The surface this binder covers is a patch of helices and loops rich in arginine and lysine, with a proline and a few small polar side chains among the positive charges. It belongs to a phage metallopeptidase domain-containing protein from unclassified Candidatus Bathyarchaeota.

Here is the target: MTSWGRAKSEKQHRIEARELSSKMLSNKMKITVHPEKLGDPSQKQVGFYMKYASFVLRTLRRPSFQKFLSWMLRKENIEEHRVRDVQVIVFPSQRKNGNGLAGHCNTNRGRIQIYPKTLKFCQELMQESGKDKFTLYAGSRARAALIHELLHLKYANDEEKVRELTKEYFAVFAQNRSAQNSHMTSIYNMIFRPEAIENADFSGKIEVARKISP

And here is the starting design, a helical minibinder of 92 residues: GSVMSKLTEVQKTELAEDLQAIIDEGSPRLEELLVNYMVEFVSEDGEDEGVTEEDLEDVAKQTRKIYKKYKEEGLTPQELHQDLAKYVFFGL

Structure prediction before any mutation:
């Protein structure tokens, strides 16, 4: 029984239905949003990044993508229990002298973190190419990042192998969809261009614990 | 009329693929899953397209109607998906 004296709101019912539907469709990955605060962001930045994170959460949880991930993990012989949680990080990664990461994998904890692109980049992309291309980019980037970090569970520090496989698996997932969307070729190039890779968008820099003590 | 005309082609394609995946899982609660997902998808992904609460009620009603036909007429899961996709893409 709720304690607030009235029936649950329509929004609350939809939230509960979303959570139940996700659980009933898949027991595969726990995916949650983490508002890790670094610094003192403005209310406009918080609003934007929370919407970005919500969109990424929905995109990664979509049944068709989850079905694809289950297939990929089975094909690679990666046990699903090795991924304990996937964290959608609200704010961009902060790195010294570098660009933020799209994803990060802590193999010891079975934890994957997925980071947004910066507000400045997103505003420029929306201004130059429109909201539809931006949303396709943001969703595709998050999906590619998750594929990339999952492959690190098997291929460890072999970043060249992981990058190559990520391109291939993402292309398999997107192939049927790209036949109906003229933006996908451009999006694929934005995600997998050598410059994006070198700027750590899909960097293999795994911040592993400095030493593993027995 | 249909609220589905407020969705982009990318959104409609995503929804159709997701509905196929839901059907393929074979849940005994298939109707509830389909109705809830349709409403959730249109509500969340169509928010910027001016989707109203009345639109969401219509989506739920139409989805239940399609599912009822599937059960009453003994249609196959493939035929169920075809009817759902027809609604998603064409509002029919």
């Amino acid at each position: 029984m709720t304690s607030w004296g009235r029936a649950k709101s329509e929004k609350q019912h939809r939230i509960e239905a979303r959570e139940l539907s996700s659980k009933m469709l898949s027991n595969k990955m726990k995916i949650t949003v983490h508002p890790e605060k670094l610094g003192d962001p403005s209310q406009k930045q918080v609003g934007f990044y929370m919407k970005y994170a919500s969109f990424v959460l929905r995109t990664l949880r979509r049944p068709s993508f989850q079905k694809f991930l289950s297939w990929m993990l089975r094909k690679e012989n990666i046990e699903e229990h090795r991924v304990r949680d996937v964290q959608v990080i609200v704010f961009p990664s902060q790195r010294k002298n570098g660009n933020g990461l799209a994803g990060h994998c802590n193999t010891n904890r079975g934890r994957i973190q997925i980071y947004p692109k910066t507000l400045k980049f997103c505003q420029e992309l929306m201004q130059e190419s429109g909201k539809d291309k931006f949303t396709l980019y943001a969703g595709s980037r998050a999906r590619a990042a998750l594929i990339h970090e999952l492959l690190h569970l098997k291929y460890a520090n072999d970043e060249e192998k992981v990058r190559e496989l990520t391109k291939e698996y993402f292309a398999v997932f997107a192939q049927n969809r790209s036949a109906q969307n003229s933006h996908m070729t451009s999006i694929y190039n934005m995600i997998f261009r050598p410059e994006a890779i070198e700027n750590a968008d899909f960097s293999g820099k795994i911040e592993v614990a400095r030493k593993i003590s027995p | 009329g249909s609220v589905m005309s407020k969705l982009t082609e990318v959104q409609k394609t995503e929804l159709a693929e997701d509905l196929q995946a839901i059907i393929d899982e074979g849940s005994p609660r298939l109707e509830e899953l389909l109705v809830n997902y349709m409403v959730e998808f249109v509500s969340e992904d169509g928010e910027d397209e001016g989707v109203t609460e009345e639109d969401l009620e219509d989506v739920a009603k139409q989805t239940r109607k399609i599912y009822k036909k599937y059960k009453e007429e003994g249609l196959t899961p493939q035929e169920l998906h075809q009817d759902l996709a027809k609604y998603v893409f064409f509002g029919l």

Every structure and binding outcome below comes from prediction, not measurement.

Is D24E, on the binder's first helix, expected to keep, gain or lose binding? It is likely to lose some. Aspartate and the longer glutamate both form a salt bridge with the target's K67, so the contacts don't explain the drop. The starting design stays.

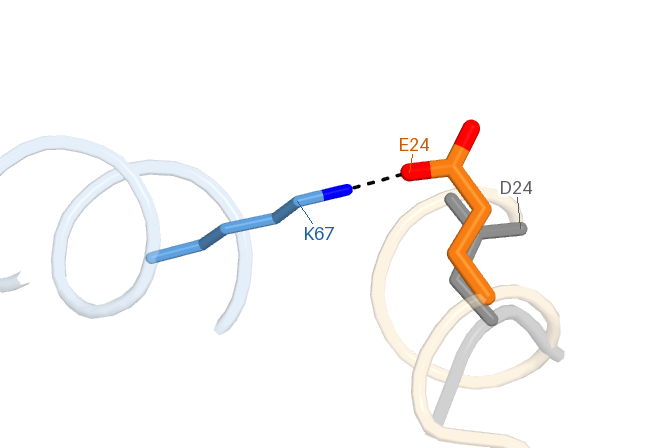
D24E beside the target's K67, with the old side chain in gray, the new one in orange and the target in blue. These views use one predicted model apiece and draw its polar contacts as dashes; the discussion ignores those that don't recur across predictions.

Would Y37H, on the second helix, bind less well than the starting design? No, it is predicted to bind better. Either ring rests against the target's P63. Elsewhere, contacts with the target's M24 and R18 disappear, but so does a close approach between binder E53 and target E10, and easing that repulsion may help. Y37H is carried forward.

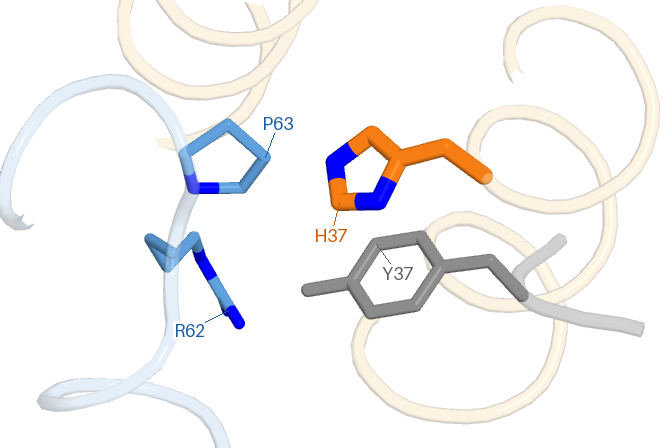
Y37H with the target's R62 and P63.

Does adding E25Q, on the first helix, make a weaker or stronger partner? Much weaker, the prediction says. The glutamate has no lasting target contact, while the glutamine grazes the target's I15, E19 and S22 as the binder shifts position. Perhaps the negative charge helps from a distance, but the contacts offer no clear cause.

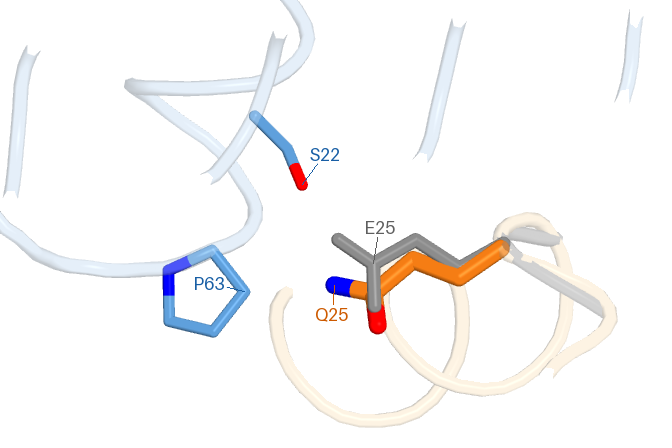
E25Q with the target's S22 and P63.

What is A21P likely to do to binding? The expected loss is large. The alanine sits in the first helix against the target's P63 and K67, and with proline there the binder cannot be placed reliably. Proline lacks the backbone hydrogen that helical bonding needs, so it probably distorts this stretch.

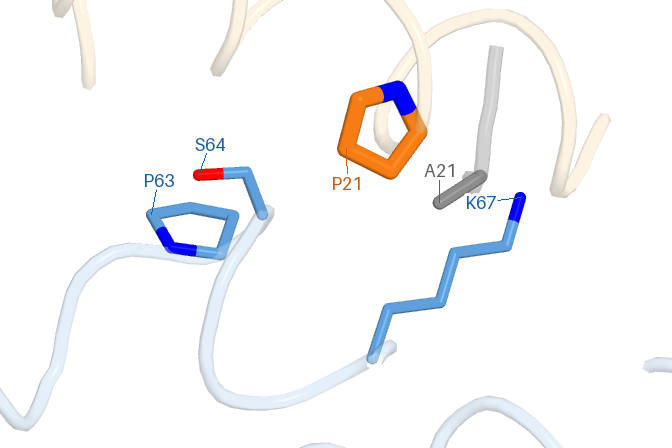
A21P with the target's P63, S64 and K67.

Would E17T+D45Y bind less well than the best design so far? Yes, far less well in the model. Binder E17, on the first helix, lies against the target's R177, and D45, on the second, pairs with the target's R58 and R62. The variant has no convincing bound arrangement. Removing acids beside arginines is a plausible cause, though neither change is tested alone.

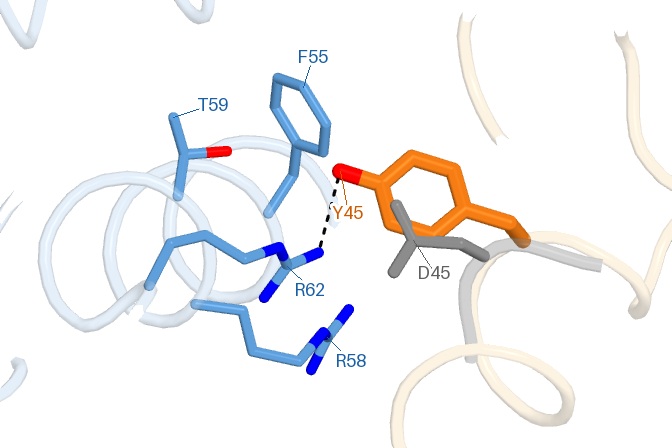
D45Y with the target's F55, R58, T59 and R62.

Is T13I+D45E a weaker or stronger partner? Stronger, by prediction. On the first helix, isoleucine keeps threonine's contact with the target's R177 and trades a hydrogen bond to Q180 for packing against it. Binder E45 preserves the salt bridges to the target's R58 and R62, while binder E17 gains a bridge to R177 and a hydrogen bond to N176. The credit can't be divided, and both changes are kept.

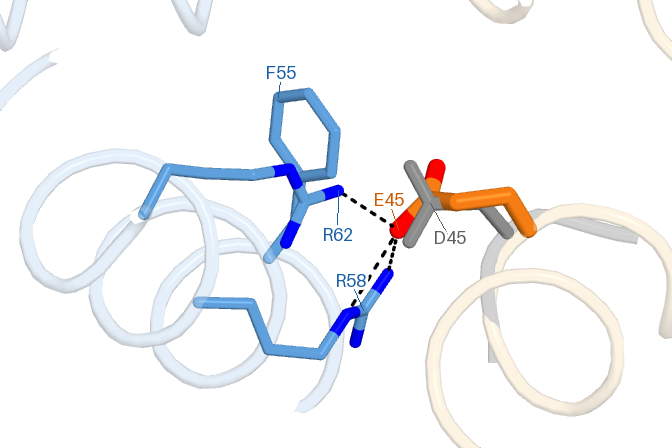
D45E with the target's F55, R58 and R62.

Should we expect E14V+D18K+A21G to keep, gain or lose binding? It is likely to lose a great deal, and no reliable complex emerges. Before these first-helix changes, binder E14 bridges to the target's R62, R143 and R177. Binder D18 pairs with R62, lies against P63 and hydrogen-bonds to S64, while A21 touches P63 and K67. Valine removes a charge, lysine reverses another and glycine tends to loosen helices, so any of them could contribute.

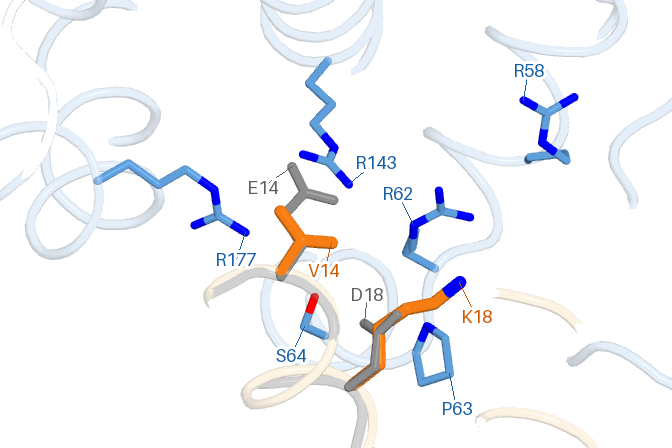
E14V+D18K with target residues including R62, S64, R143 and R177.

Would E17D+D24E+F90N bind less well than the best design so far? No, it is predicted to bind better. The binder shifts, and its shorter D17 keeps the bridge to the target's R177 while exchanging a hydrogen bond to N176 for bonds to the side chain and backbone of S178. Binder I13 moves from the target's Q180 to A179.

Binder E24 still pairs with the target's K67, and position 90, on the fourth helix, has no stable target contact before or after. Since D24E alone hurt earlier, E17D is a tempting explanation, but this round doesn't isolate it. All three changes go forward.

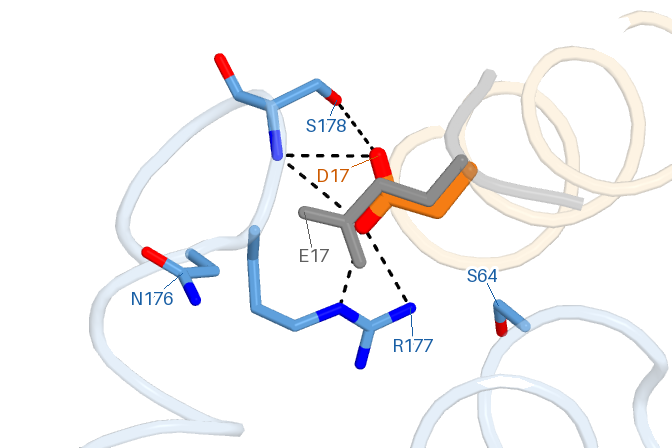
E17D with the target's S64, N176, R177 and S178.

Does E24Y make a weaker or stronger partner? Apparently neither, as modelled. Tyrosine gives up the salt bridge and only brushes the target's K67, while binder T8, D48 and E53 pick up contacts with the target's D132, K51 and R14, respectively. Either the bridge matters little or those gains offset it. The design keeps E24.

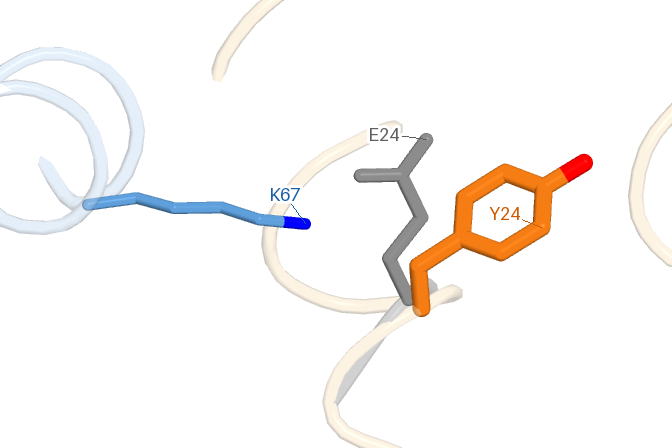
E24Y beside the target's K67.

Is binding expected to hold, rise or fall with D18F? It is likely to fall sharply, with no trustworthy placement of the binder. The aspartate nestles against the target's R62 and P63 and hydrogen-bonds to both the backbone and side chain of S64. Phenylalanine cannot make those bonds and may be too bulky for the spot.

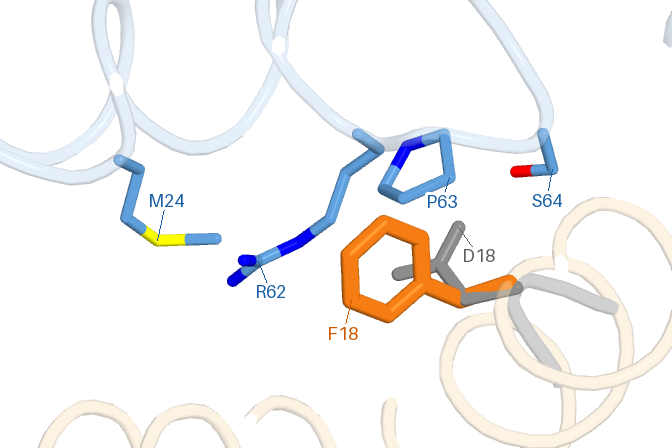
D18F with the target's M24, R62, P63 and S64.

Would D18E+A21M+E40D bind less well? Yes, far less well by prediction. Locally, things look fine: binder E18 still bonds to the target's S64, M21 keeps alanine's contacts with P63 and K67, and position 40 on the second helix, previously unengaged, bridges to the target's R18. But the binder shifts, and its I13 and D17 lose contacts along the target's loop from R177 to A179. The longer side chains at 18 and 21 may push the first helix out of place.

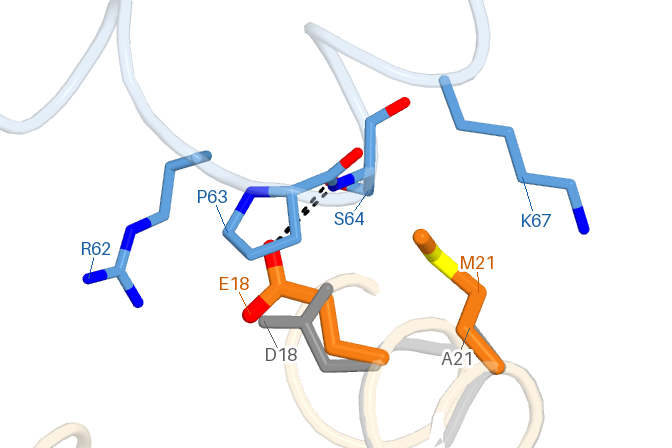
D18E+A21M with the target's R62, P63, S64 and K67.

Is E9I+D17N+F41Q a weaker or stronger partner? Much weaker, the model suggests. Binder position 9 loses a faint contact with the target's N181, and Q41, on the second helix, stays against R62 and adds a hydrogen bond. In the shifted complex, binder N17 merely skims the target's S64, where aspartate held R177 and S178. Losing that attachment could explain the result, though the other changes may share the blame.

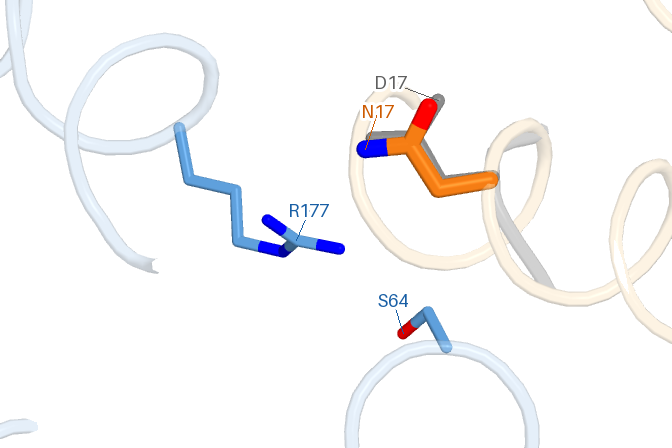
D17N with the target's S64 and R177.

Is D18Y+H37F expected to keep, gain or lose binding? A large loss is likely, and the model finds no dependable way to seat the binder. Phenylalanine might mimic histidine's packing on the target's P63, but tyrosine puts a big ring where a compact acid bonded to S64. The earlier D18F result makes position 18 the stronger suspect.

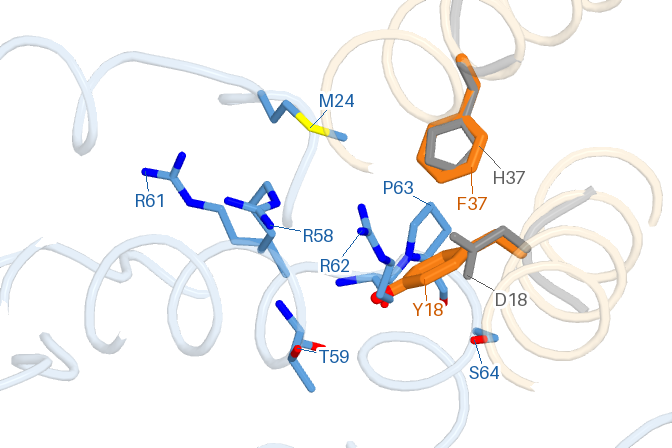
D18Y+H37F with target residues including R62, P63 and S64.

Would E9P+F41V bind less well than the best design so far? Yes, its predicted binding is weaker. Binder position 9 swaps a glancing contact with the target's N181 for one with Q180, and valine, like phenylalanine, touches R62. The binder shifts, separating its V10 from the target's L136 and its I13 from A179. Proline in the first helix, a smaller side chain against R62, or both could be responsible.

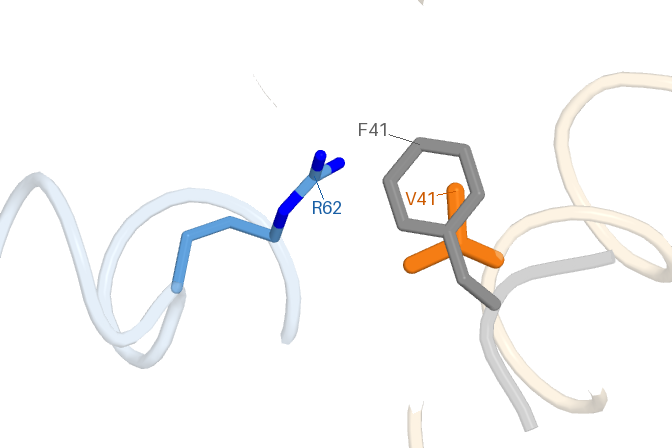
F41V beside the target's R62.

Does E14Q+D18Q make a weaker or stronger partner? Far weaker, as computed, with no credible bound arrangement. Binder E14 had bridged to the target's R143 and R177, and D18 had bonded to S64. Glutamine can hydrogen-bond but carries no charge, which suggests that polarity alone is not enough for this pair, although extra length at 18 may also matter.

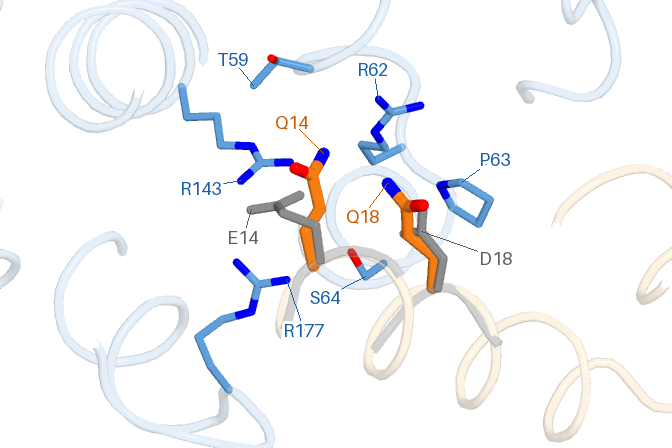
E14Q+D18Q with target residues including R62, S64, R143 and R177.

The best design overall carries T13I+E17D+D24E+Y37H+D45E+F90N. Its interface is modelled with confidence, and it is predicted to bind far better than the starting design.

Here is its sequence: GSVMSKLTEVQKIELADDLQAIIEEGSPRLEELLVNHMVEFVSEEGEDEGVTEEDLEDVAKQTRKIYKKYKEEGLTPQELHQDLAKYVFNGL

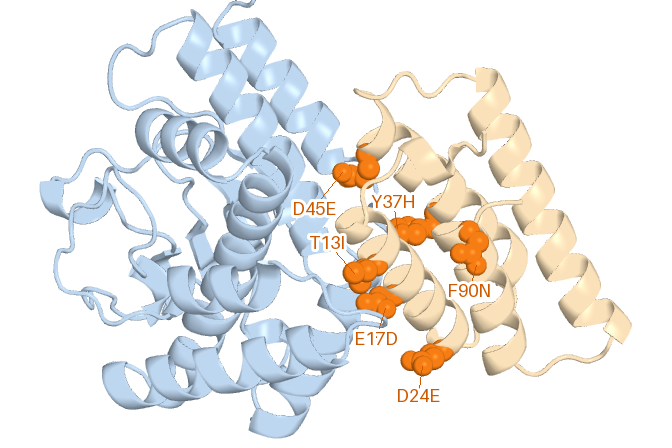
The final complex, with the target in pale blue, the binder in pale orange and side chains that differ from the start as orange spheres.

For this target, the predictions favor well-placed acids. On the binder's first helix, E14 meets the target's R143 and R177, while short aspartates at 17 and 18 each sit beside an arginine and bond to a serine, S178 and S64 respectively. Further along, binder E45 pairs with the target's R58 and R62, and D48 with K131. The acid at binder position 24 appears more negotiable.

Packing completes the interface. Binder V10 and I13 provide nonpolar contacts to the target's L136 and A179. The binder's small A21, with I22 and the ring of H37, surrounds the target's P63, and its aromatic F41 lies against R62. The predictions argue against proline in the first helix, a larger side chain at 18 and replacing E25 with glutamine. They also favor keeping the negative charges at binder positions 14, 17 and 45, though that evidence comes from changes made in combination.